# Nanobody design review: a greasy helix face with charged edges on plasmid stabilization protein

The target was a plasmid stabilization protein, and the binder was a nanobody that reached it with all three CDR loops. The site was awkward because it mixed two chemistries: a nonpolar surface that rewards close packing, and charged and polar groups around it that need partners. Every structure described here was modelled, and every verdict on binding came from a computed estimate of the interface, not from an experiment.

Target sequence: MLKYFLHPAAEKELSRIPLKEQGRIIEKLQELCRFSHPLQHQKVIKLGGKEYEEFRLRVGDYRIKFIFRKPSFIFITHVQHRQVGY

Starting binder sequence: QVQLQESGGGLVQAGGSLRLSCAASGRTSSGGTMGWFRQAPGKEREFVAAIRAVGGRTKYVDSVKGRFTISRDNSKNTVYLEMNSLKPEDTAVYYCGASKNPLKLSSRPEDYDYWGQGTQVTVSS

In silico complex, binder last:
């Protein structure tokens, strides 16, 4: 199935989040990896991008951006708190 | 609450091998760091190996490098310790620990939030 990796920048972002939420995010990434394609997960949307297929996974108030490299690799590029409405 | 149960201990001759398992259950987060510690009679609990949830990174005490391998099966919420080339000084009760921190590879027992009951490993000469 899918396998995920964190870029060093995303790992640093994740480390700054409260531990409870870090654990929740990792569990959801593991859940995502049980599928064969990112869009099979209901909380994943495809983003627009020219160089790579970019995607976003929603976990509570956090957004996890990643690149999908076929057939099975997910590279996590950002872990960001959503902007509370404006 | 996380419950940890070690298994796979036993009596083995020097040079032999054992595989320990640590199964996590209950309201277990598979997103944390897992570690193995050991305690010989009259000694403090010492670090053996750890594996974090992210990226499969591992850490070993120098005395077991090249002989022990920690691995993780997230589908079973289980961590393994493959112990090869066992020596009498490896004799101890082996404890599994779990941390809520998914990114920190820690050799300090105080960084682990949950502990198993231990499994005895005895290496005879």
């Amino acid at each position: 199935m899918l396998k995920y990796f964190l870029h060093p920048a995303a790992e640093k972002e994740l480390s700054r989040i409260p531990l409870k939420e870090q654990g929740r995010i990792i569990e959801k990434l593991q859940e995502l990896c049980r599928f064969s394609h990112p869009l099979q997960h209901q909380k994943v949307i495809k983003l627009g991008g020219k160089e790579y297929e970019e995607f976003r996974l929603r976990v509570g108030d956090y957004r996890i951006k990643f690149i999908f490299r076929k057939p099975s690799f997910i590279f996590i590029t950002h872990v960001q708190h959503r902007q509370v409405g404006y | 609450q996380v419950q940890l149960q070690e298994s796979g201990g036993g009596l083995v001759q020097a040079g032999g091998s054992l595989r320990l398992s640590c199964a996590a259950s209950g309201r277990t987060s598979s997103g944390g760091t897992m570690g193995w510690f050991r305690q010989a009679p009259g000694k403090e609990r010492e670090f053996v190996a750890a594996i974090r949830a992210v990226g499969g990174r591992t850490k070993y005490v120098d005395s077991v490098k090249g002989r022990f391998t920690i691995s993780r099966d997230n589908s079973k919420n289980t961590v393994y310790l493959e112990m090869n080339s066992l020596k009498p000084e490896d004799t101890a009760v082996y404890y599994c620990g779990a941390s809520k921190n998914p990114l920190k590879l820690s050799s300090r027992p105080e960084d682990y939030d949950y502990w198993g009951q231990g499994t005895q490993v005895t290496v005879s000469s």

Numbering ran sequentially along each chain, not by an antibody scheme. On the target, the helices supplied L14, L19 and I26 along with E11, Q22, E27, Q30 and R34, while Y4, F5 and L6 came from a neighboring strand.

## The CDR3 tip over Q22 and I26

The first mutant carried S30G and P102R. In the starting binder, S30 in CDR1 hydrogen-bonded to target Q30 through both its backbone and its side chain, and P102 in CDR3 packed against target Q22 and I26. The pair was predicted to weaken binding, so the starting design remained the incumbent. The model gave no reliable placement for either new residue. A likely factor was the charge that R102 brought to a spot where proline had met nonpolar I26.

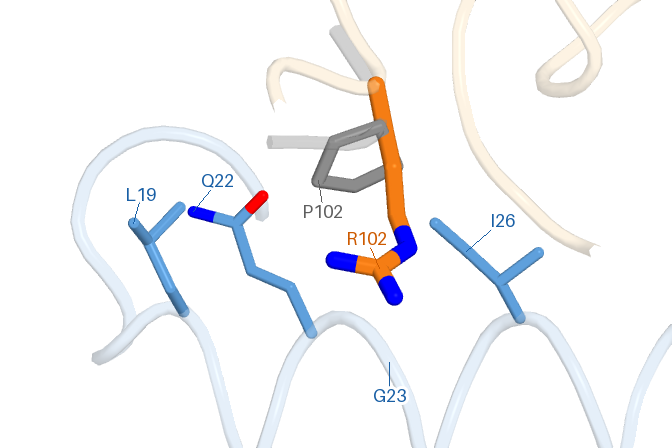
Close-up of P102R near target L19, Q22, G23 and I26, with the old side chain in gray, the new one in orange and the target's residues in blue. Each close-up shows one of several predicted models, with close polar atoms joined by dashes; the discussion ignores those that don't recur across predictions.

The next mutant revisited both positions with S30K and P102D, replacing the same Q30 hydrogen bonds and the same packing on Q22 and I26. The binder with this pair was expected to bind the target less avidly than the incumbent, which stayed in place. Again the new contacts could not be read with confidence. D102, like R102, put a charge beside I26, which may have cost packing, though the two swaps were never separated.

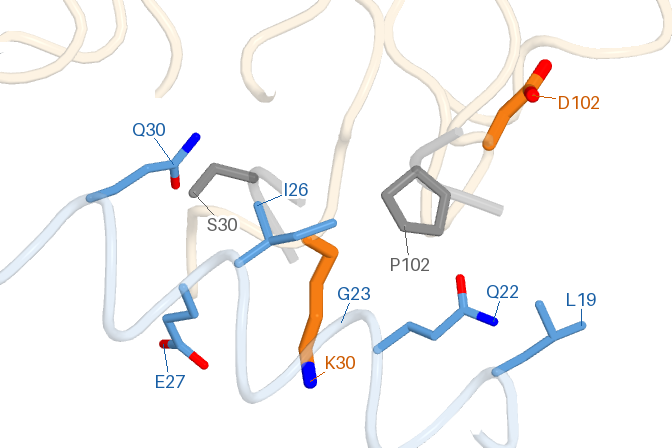
Close-up of S30K and P102D, with target L19, Q22, G23, I26, E27 and Q30.

The third mutant kept position 102 nonpolar with P102V and paired it with L103D. L103 had packed on target E11, L14 and S15. This variant was predicted to be a weaker binder than the incumbent, and it was set aside. Neither residue was placed dependably. L103D probably hurt by putting a negative charge near L14 and the like-charged E11; what P102V contributed could not be told.

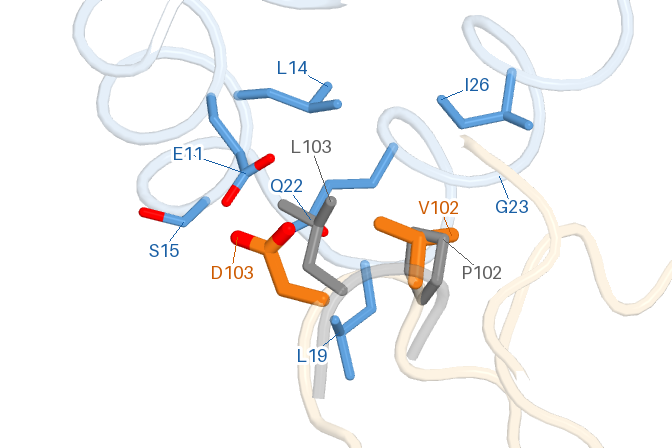
Close-up of L103D and P102V laid onto the earlier design's pose, with target E11, L14, S15, L19, Q22, G23 and I26.

## CDR1 and CDR2 around I26

Attention moved to two small residues with G31T in CDR1 and A53P in CDR2. G31 had only grazed target G23, I26 and E27, and A53 had made similarly light contact with Y4, I26 and Q30. Change: G31T with A53P. Predicted effect on the binder's hold on the target: tighter. Both swaps were carried forward in a new incumbent. T31 now packed on G23, I26 and E27, and P53 packed on I26. The larger side chains plausibly covered more of the surface around I26, but the pair shared the credit.

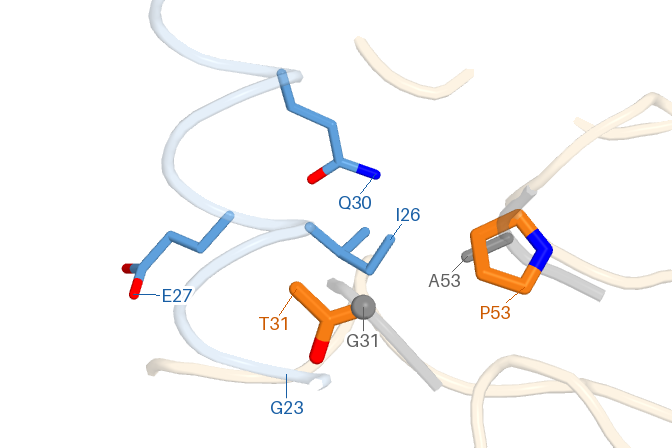
Close-up of G31T and A53P, with target G23, I26, E27 and Q30.

## The L19 edge and the E11 corner

The next mutant combined K100R and N101S in CDR3. K100 had no lasting contact with the target, while N101 packed on L19. Together the swaps were predicted to have about no effect on binding, and the incumbent stayed. R100 remained without a steady partner, and S101 touched L19 only lightly. The smaller serine gave up contact, apparently at little cost.

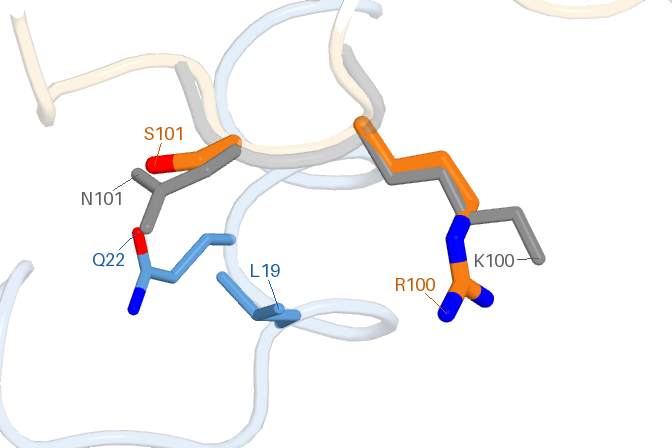
Close-up of N101S and K100R, with target L19 and Q22.

R27H and R52Y followed. R27 in CDR1 had no steady target contact, but R52 in CDR2 formed a salt bridge with target E11. The binder with these swaps was expected to bind far less avidly than the incumbent, which was kept. The model settled on no trustworthy position for H27 or Y52. Tyrosine cannot replace arginine's positive charge opposite E11, a probable part of the loss, although R27H changed at the same time.

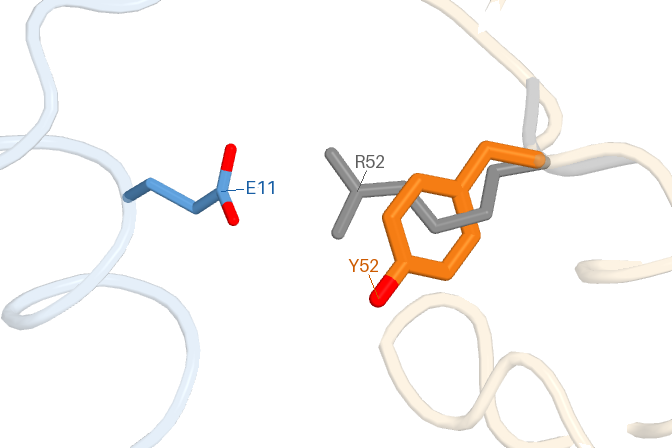
Close-up of R52Y laid onto the earlier design's pose, with target E11.

## From the Q30 helix to the F5–L6 strand

S30R and G55N came next. S30 still hydrogen-bonded to target Q30 through backbone and side chain; G55 in CDR2 had no steady contact. The variant was predicted to be a stronger binder than the incumbent, and it took over that role with both swaps. R30 formed a salt bridge with E27 and kept the backbone hydrogen bond to Q30. N55 packed on F5 and L6, and its side chain hydrogen-bonded to the backbone of L6. The new polar and charged contacts offered a reasonable explanation, without showing which swap mattered more.

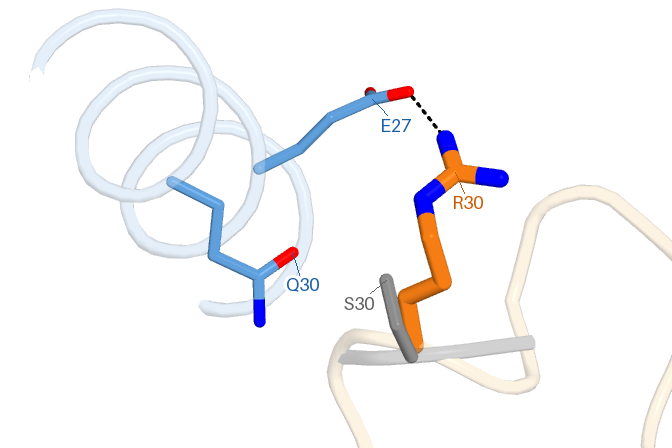
Close-up of S30R, with target E27 and Q30.

The following mutant changed T31V and P53S. T31 packed on G23, I26 and E27; P53 packed on I26 and made a backbone hydrogen bond to Y4. Change: T31V with P53S. Predicted effect on the binder's hold on the target: looser. The incumbent stood. V31 lost its steady contacts, S53 only skimmed Y4 and I26, and R30 lost its backbone hydrogen bond to Q30. S29 now packed on E27, and R57 formed a salt bridge with E11, but these gains evidently did not make up for what was lost.

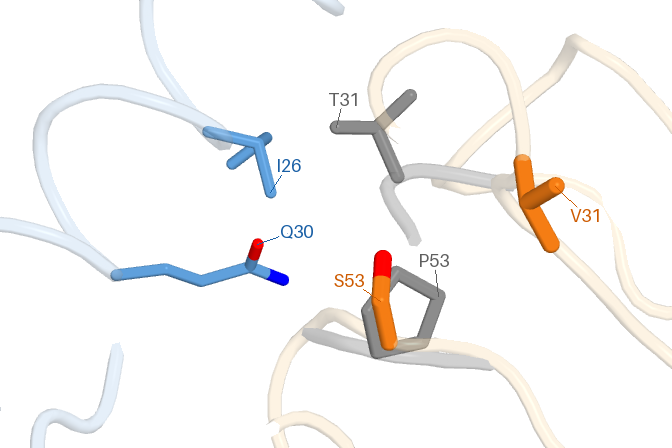
Close-up of T31V and P53S, the old binder laid onto the new pose, with target I26 and Q30.

## CDR3 between L19 and I26

N101S returned, this time with P102V. N101 packed on L19, and P102 on Q22 and I26. The pair was predicted to weaken binding greatly, and the incumbent did not change. The new contacts were too uncertain to interpret. Since N101S had been part of a roughly neutral pair before, suspicion fell on P102V. Valine is also nonpolar, so loss of greasy character could not be the explanation.

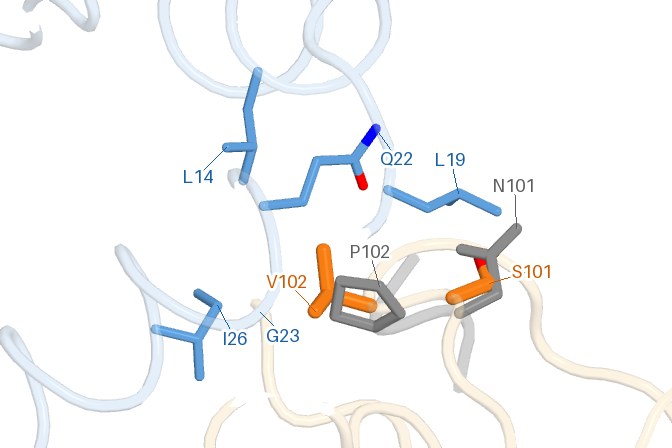
Close-up of P102V and N101S, with target L14, L19, Q22, G23 and I26.

T31A and P102G trimmed both sides of I26 at once: T31 had packed on G23, I26 and E27, and P102 on Q22 and I26. The binder with both was expected to bind far less avidly than the incumbent, which again remained. Neither small residue was placed with confidence. Less side chain to cover I26 was a plausible cause, shared between the two swaps.

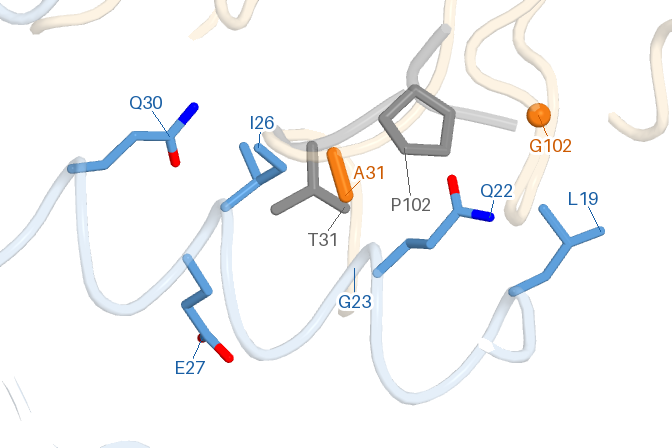
Close-up of T31A and P102G laid onto the earlier design's pose, with target L19, Q22, G23, I26, E27 and Q30.

## The charged rim of CDR2 and CDR1

The next mutant carried G56D in CDR2 and K100R in CDR3, neither replacing a residue with steady target contact. The variant was predicted to be a stronger binder than the incumbent, and both swaps were kept. Yet neither D56 nor R100 gained a steady contact, and R30 now sat near the like-charged R34. The contacts did not explain the improvement.

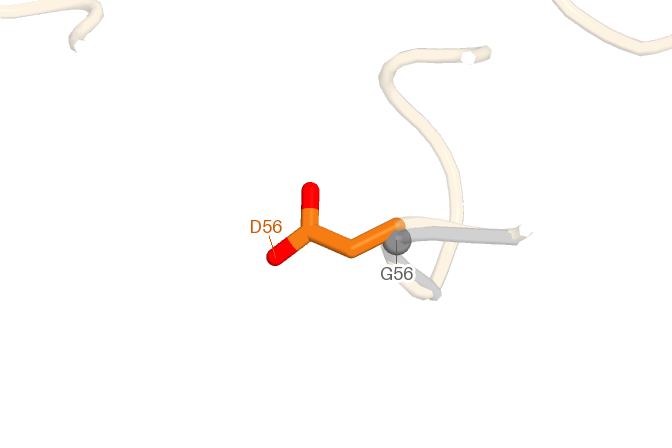
Close-up of G56D, with no target residue near enough to be drawn.

R57K and N101S were then tried. R57 in CDR2 had no steady contact in the incumbent, and N101 packed on L19. Change: R57K with N101S. Predicted effect on the binder's hold on the target: neither clearly tighter nor looser. The incumbent was retained. K57 formed a salt bridge with E11, while S101 made only slight contact with L19; a gain and a loss may have offset each other.

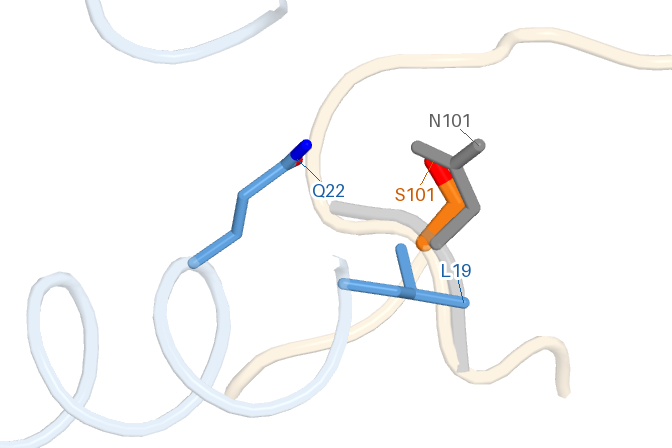
Close-up of N101S, with target L19 and Q22.

R30S was next, again beside R57K. R30 had a backbone hydrogen bond to Q30 and lay near R34; R57 had no steady contact. The pair was predicted to have about no effect on binding, so nothing was carried forward. S30 kept the backbone hydrogen bond and added one from its side chain to Q30, while K57 met E11 only lightly. Serine also removed the like charge near R34, yet no clear benefit followed.

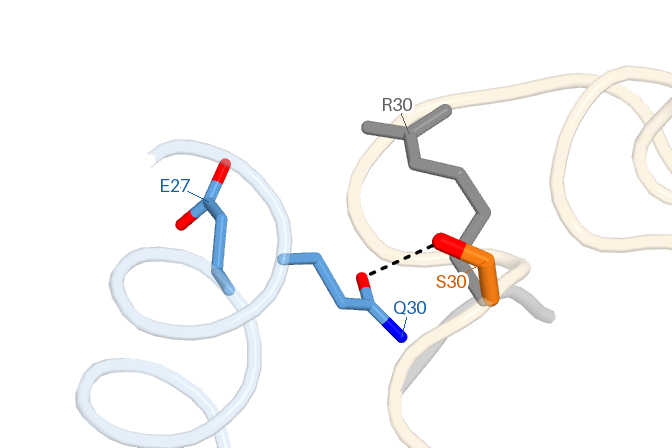
Close-up of R30S, with target E27 and Q30.

## Y4, L6 and the Q30 end

T31S and V54G came together. T31 packed on G23, I26 and E27, and V54 in CDR2 packed on L6 and I26. The binder with these swaps was expected to bind far less avidly than the incumbent, which held its place. S31 kept G23 and I26 but lost E27. G54 gained a backbone hydrogen bond to Y4 but lost the packing on L6 and I26, the more obvious candidate for the damage.

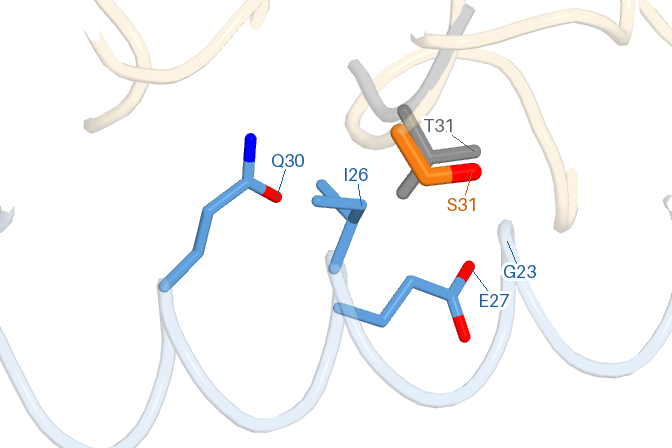
Close-up of T31S, with target G23, I26, E27 and Q30.

R30S reappeared with E110G in CDR3. R30 had the same backbone bond to Q30 and the same proximity to R34, and E110 had no steady contact. The variant was predicted to be no different from the incumbent in binding, to within a small margin, and was not adopted. S30 again hydrogen-bonded to Q30 through backbone and side chain, and G110 touched nothing steadily. Serine seemed an adequate stand-in for arginine here.

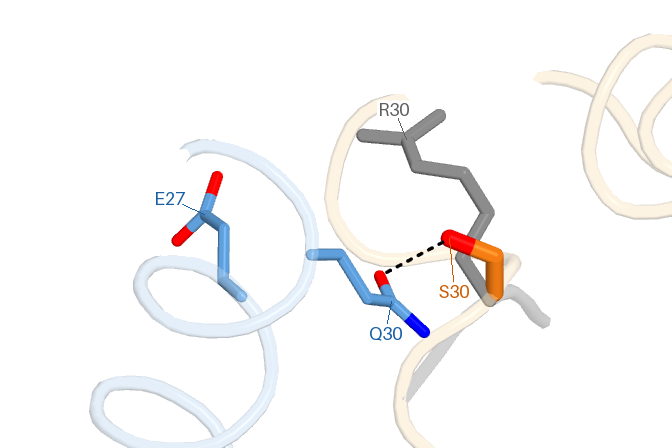
Close-up of R30S, with target E27 and Q30.

P53R and N55M altered CDR2 where it met both helix and strand. P53 packed on I26 and made a backbone hydrogen bond to Y4; N55 packed on F5 and L6 and hydrogen-bonded to the backbone of L6. Change: P53R with N55M. Predicted effect on the binder's hold on the target: much looser. The incumbent stayed. R53 kept I26 and gained a hydrogen bond to Q30, and M55 kept F5 and L6. But the bonds to Y4 and L6 were gone, as was R30's backbone bond to Q30. Methionine's nonpolar side chain could not replace asparagine's hydrogen bond, a likely part of the loss.

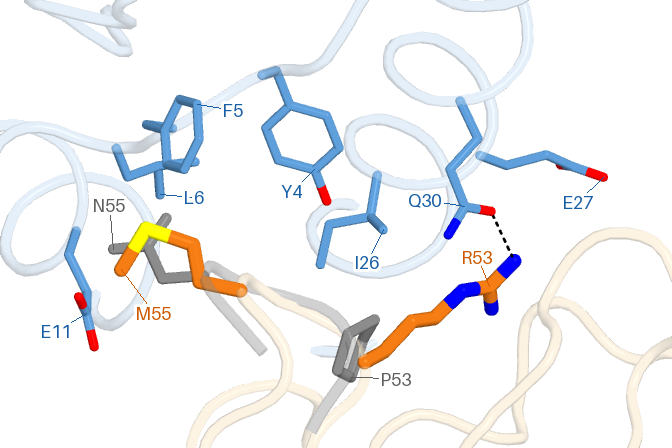
Close-up of N55M and P53R, with target Y4, F5, L6, E11, I26, E27 and Q30.

## The final design

The overall best was the incumbent that had carried G56D and K100R forward, on top of G31T, A53P, S30R and G55N. It was predicted to bind far better than the starting design, through an interface modelled with moderate confidence.

Final binder sequence: QVQLQESGGGLVQAGGSLRLSCAASGRTSRTGTMGWFRQAPGKEREFVAAIRPVNDRTKYVDSVKGRFTISRDNSKNTVYLEMNSLKPEDTAVYYCGASRNPLKLSSRPEDYDYWGQGTQVTVSS

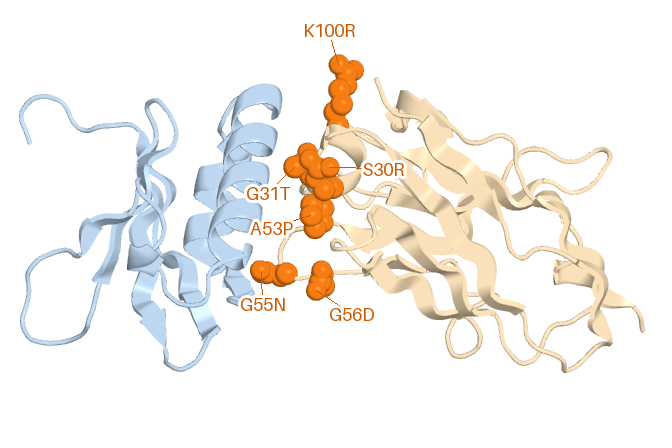
The whole final complex, with the target in pale blue, the binder in pale orange and the side chains that differ from the start as orange spheres.

## What this target wants from a binder

The predictions favored a compact, mostly nonpolar center. P102 faced Q22 and I26, and arginine, aspartate, valine and glycine all appeared in losing pairs there, so proline is the choice to keep, even though no swap was tested alone. L103 over L14 and V54 over L6 and I26 are best left nonpolar; charge at the first and glycine at the second each accompanied a loss. Threonine at 31 and proline at 53 were favored around I26, again from paired evidence.

Around that center, polarity needs to be specific. The predictions favored a positive charge at 52 to face E11, and asparagine at 55 to pack on the strand while bonding to L6. Position 30 was more forgiving: serine and arginine performed about equally in the later binder, both keeping the backbone bond to Q30. Position 101 tolerated serine in two pairs, so its contact with L19 looked less critical. D56 belongs in the design on predicted performance, but its benefit was neither isolated from K100R nor explained by contacts. The main things to avoid are charge against the greasy center, lost packing around I26, and trading away the CDR2 hydrogen bonds for bulk.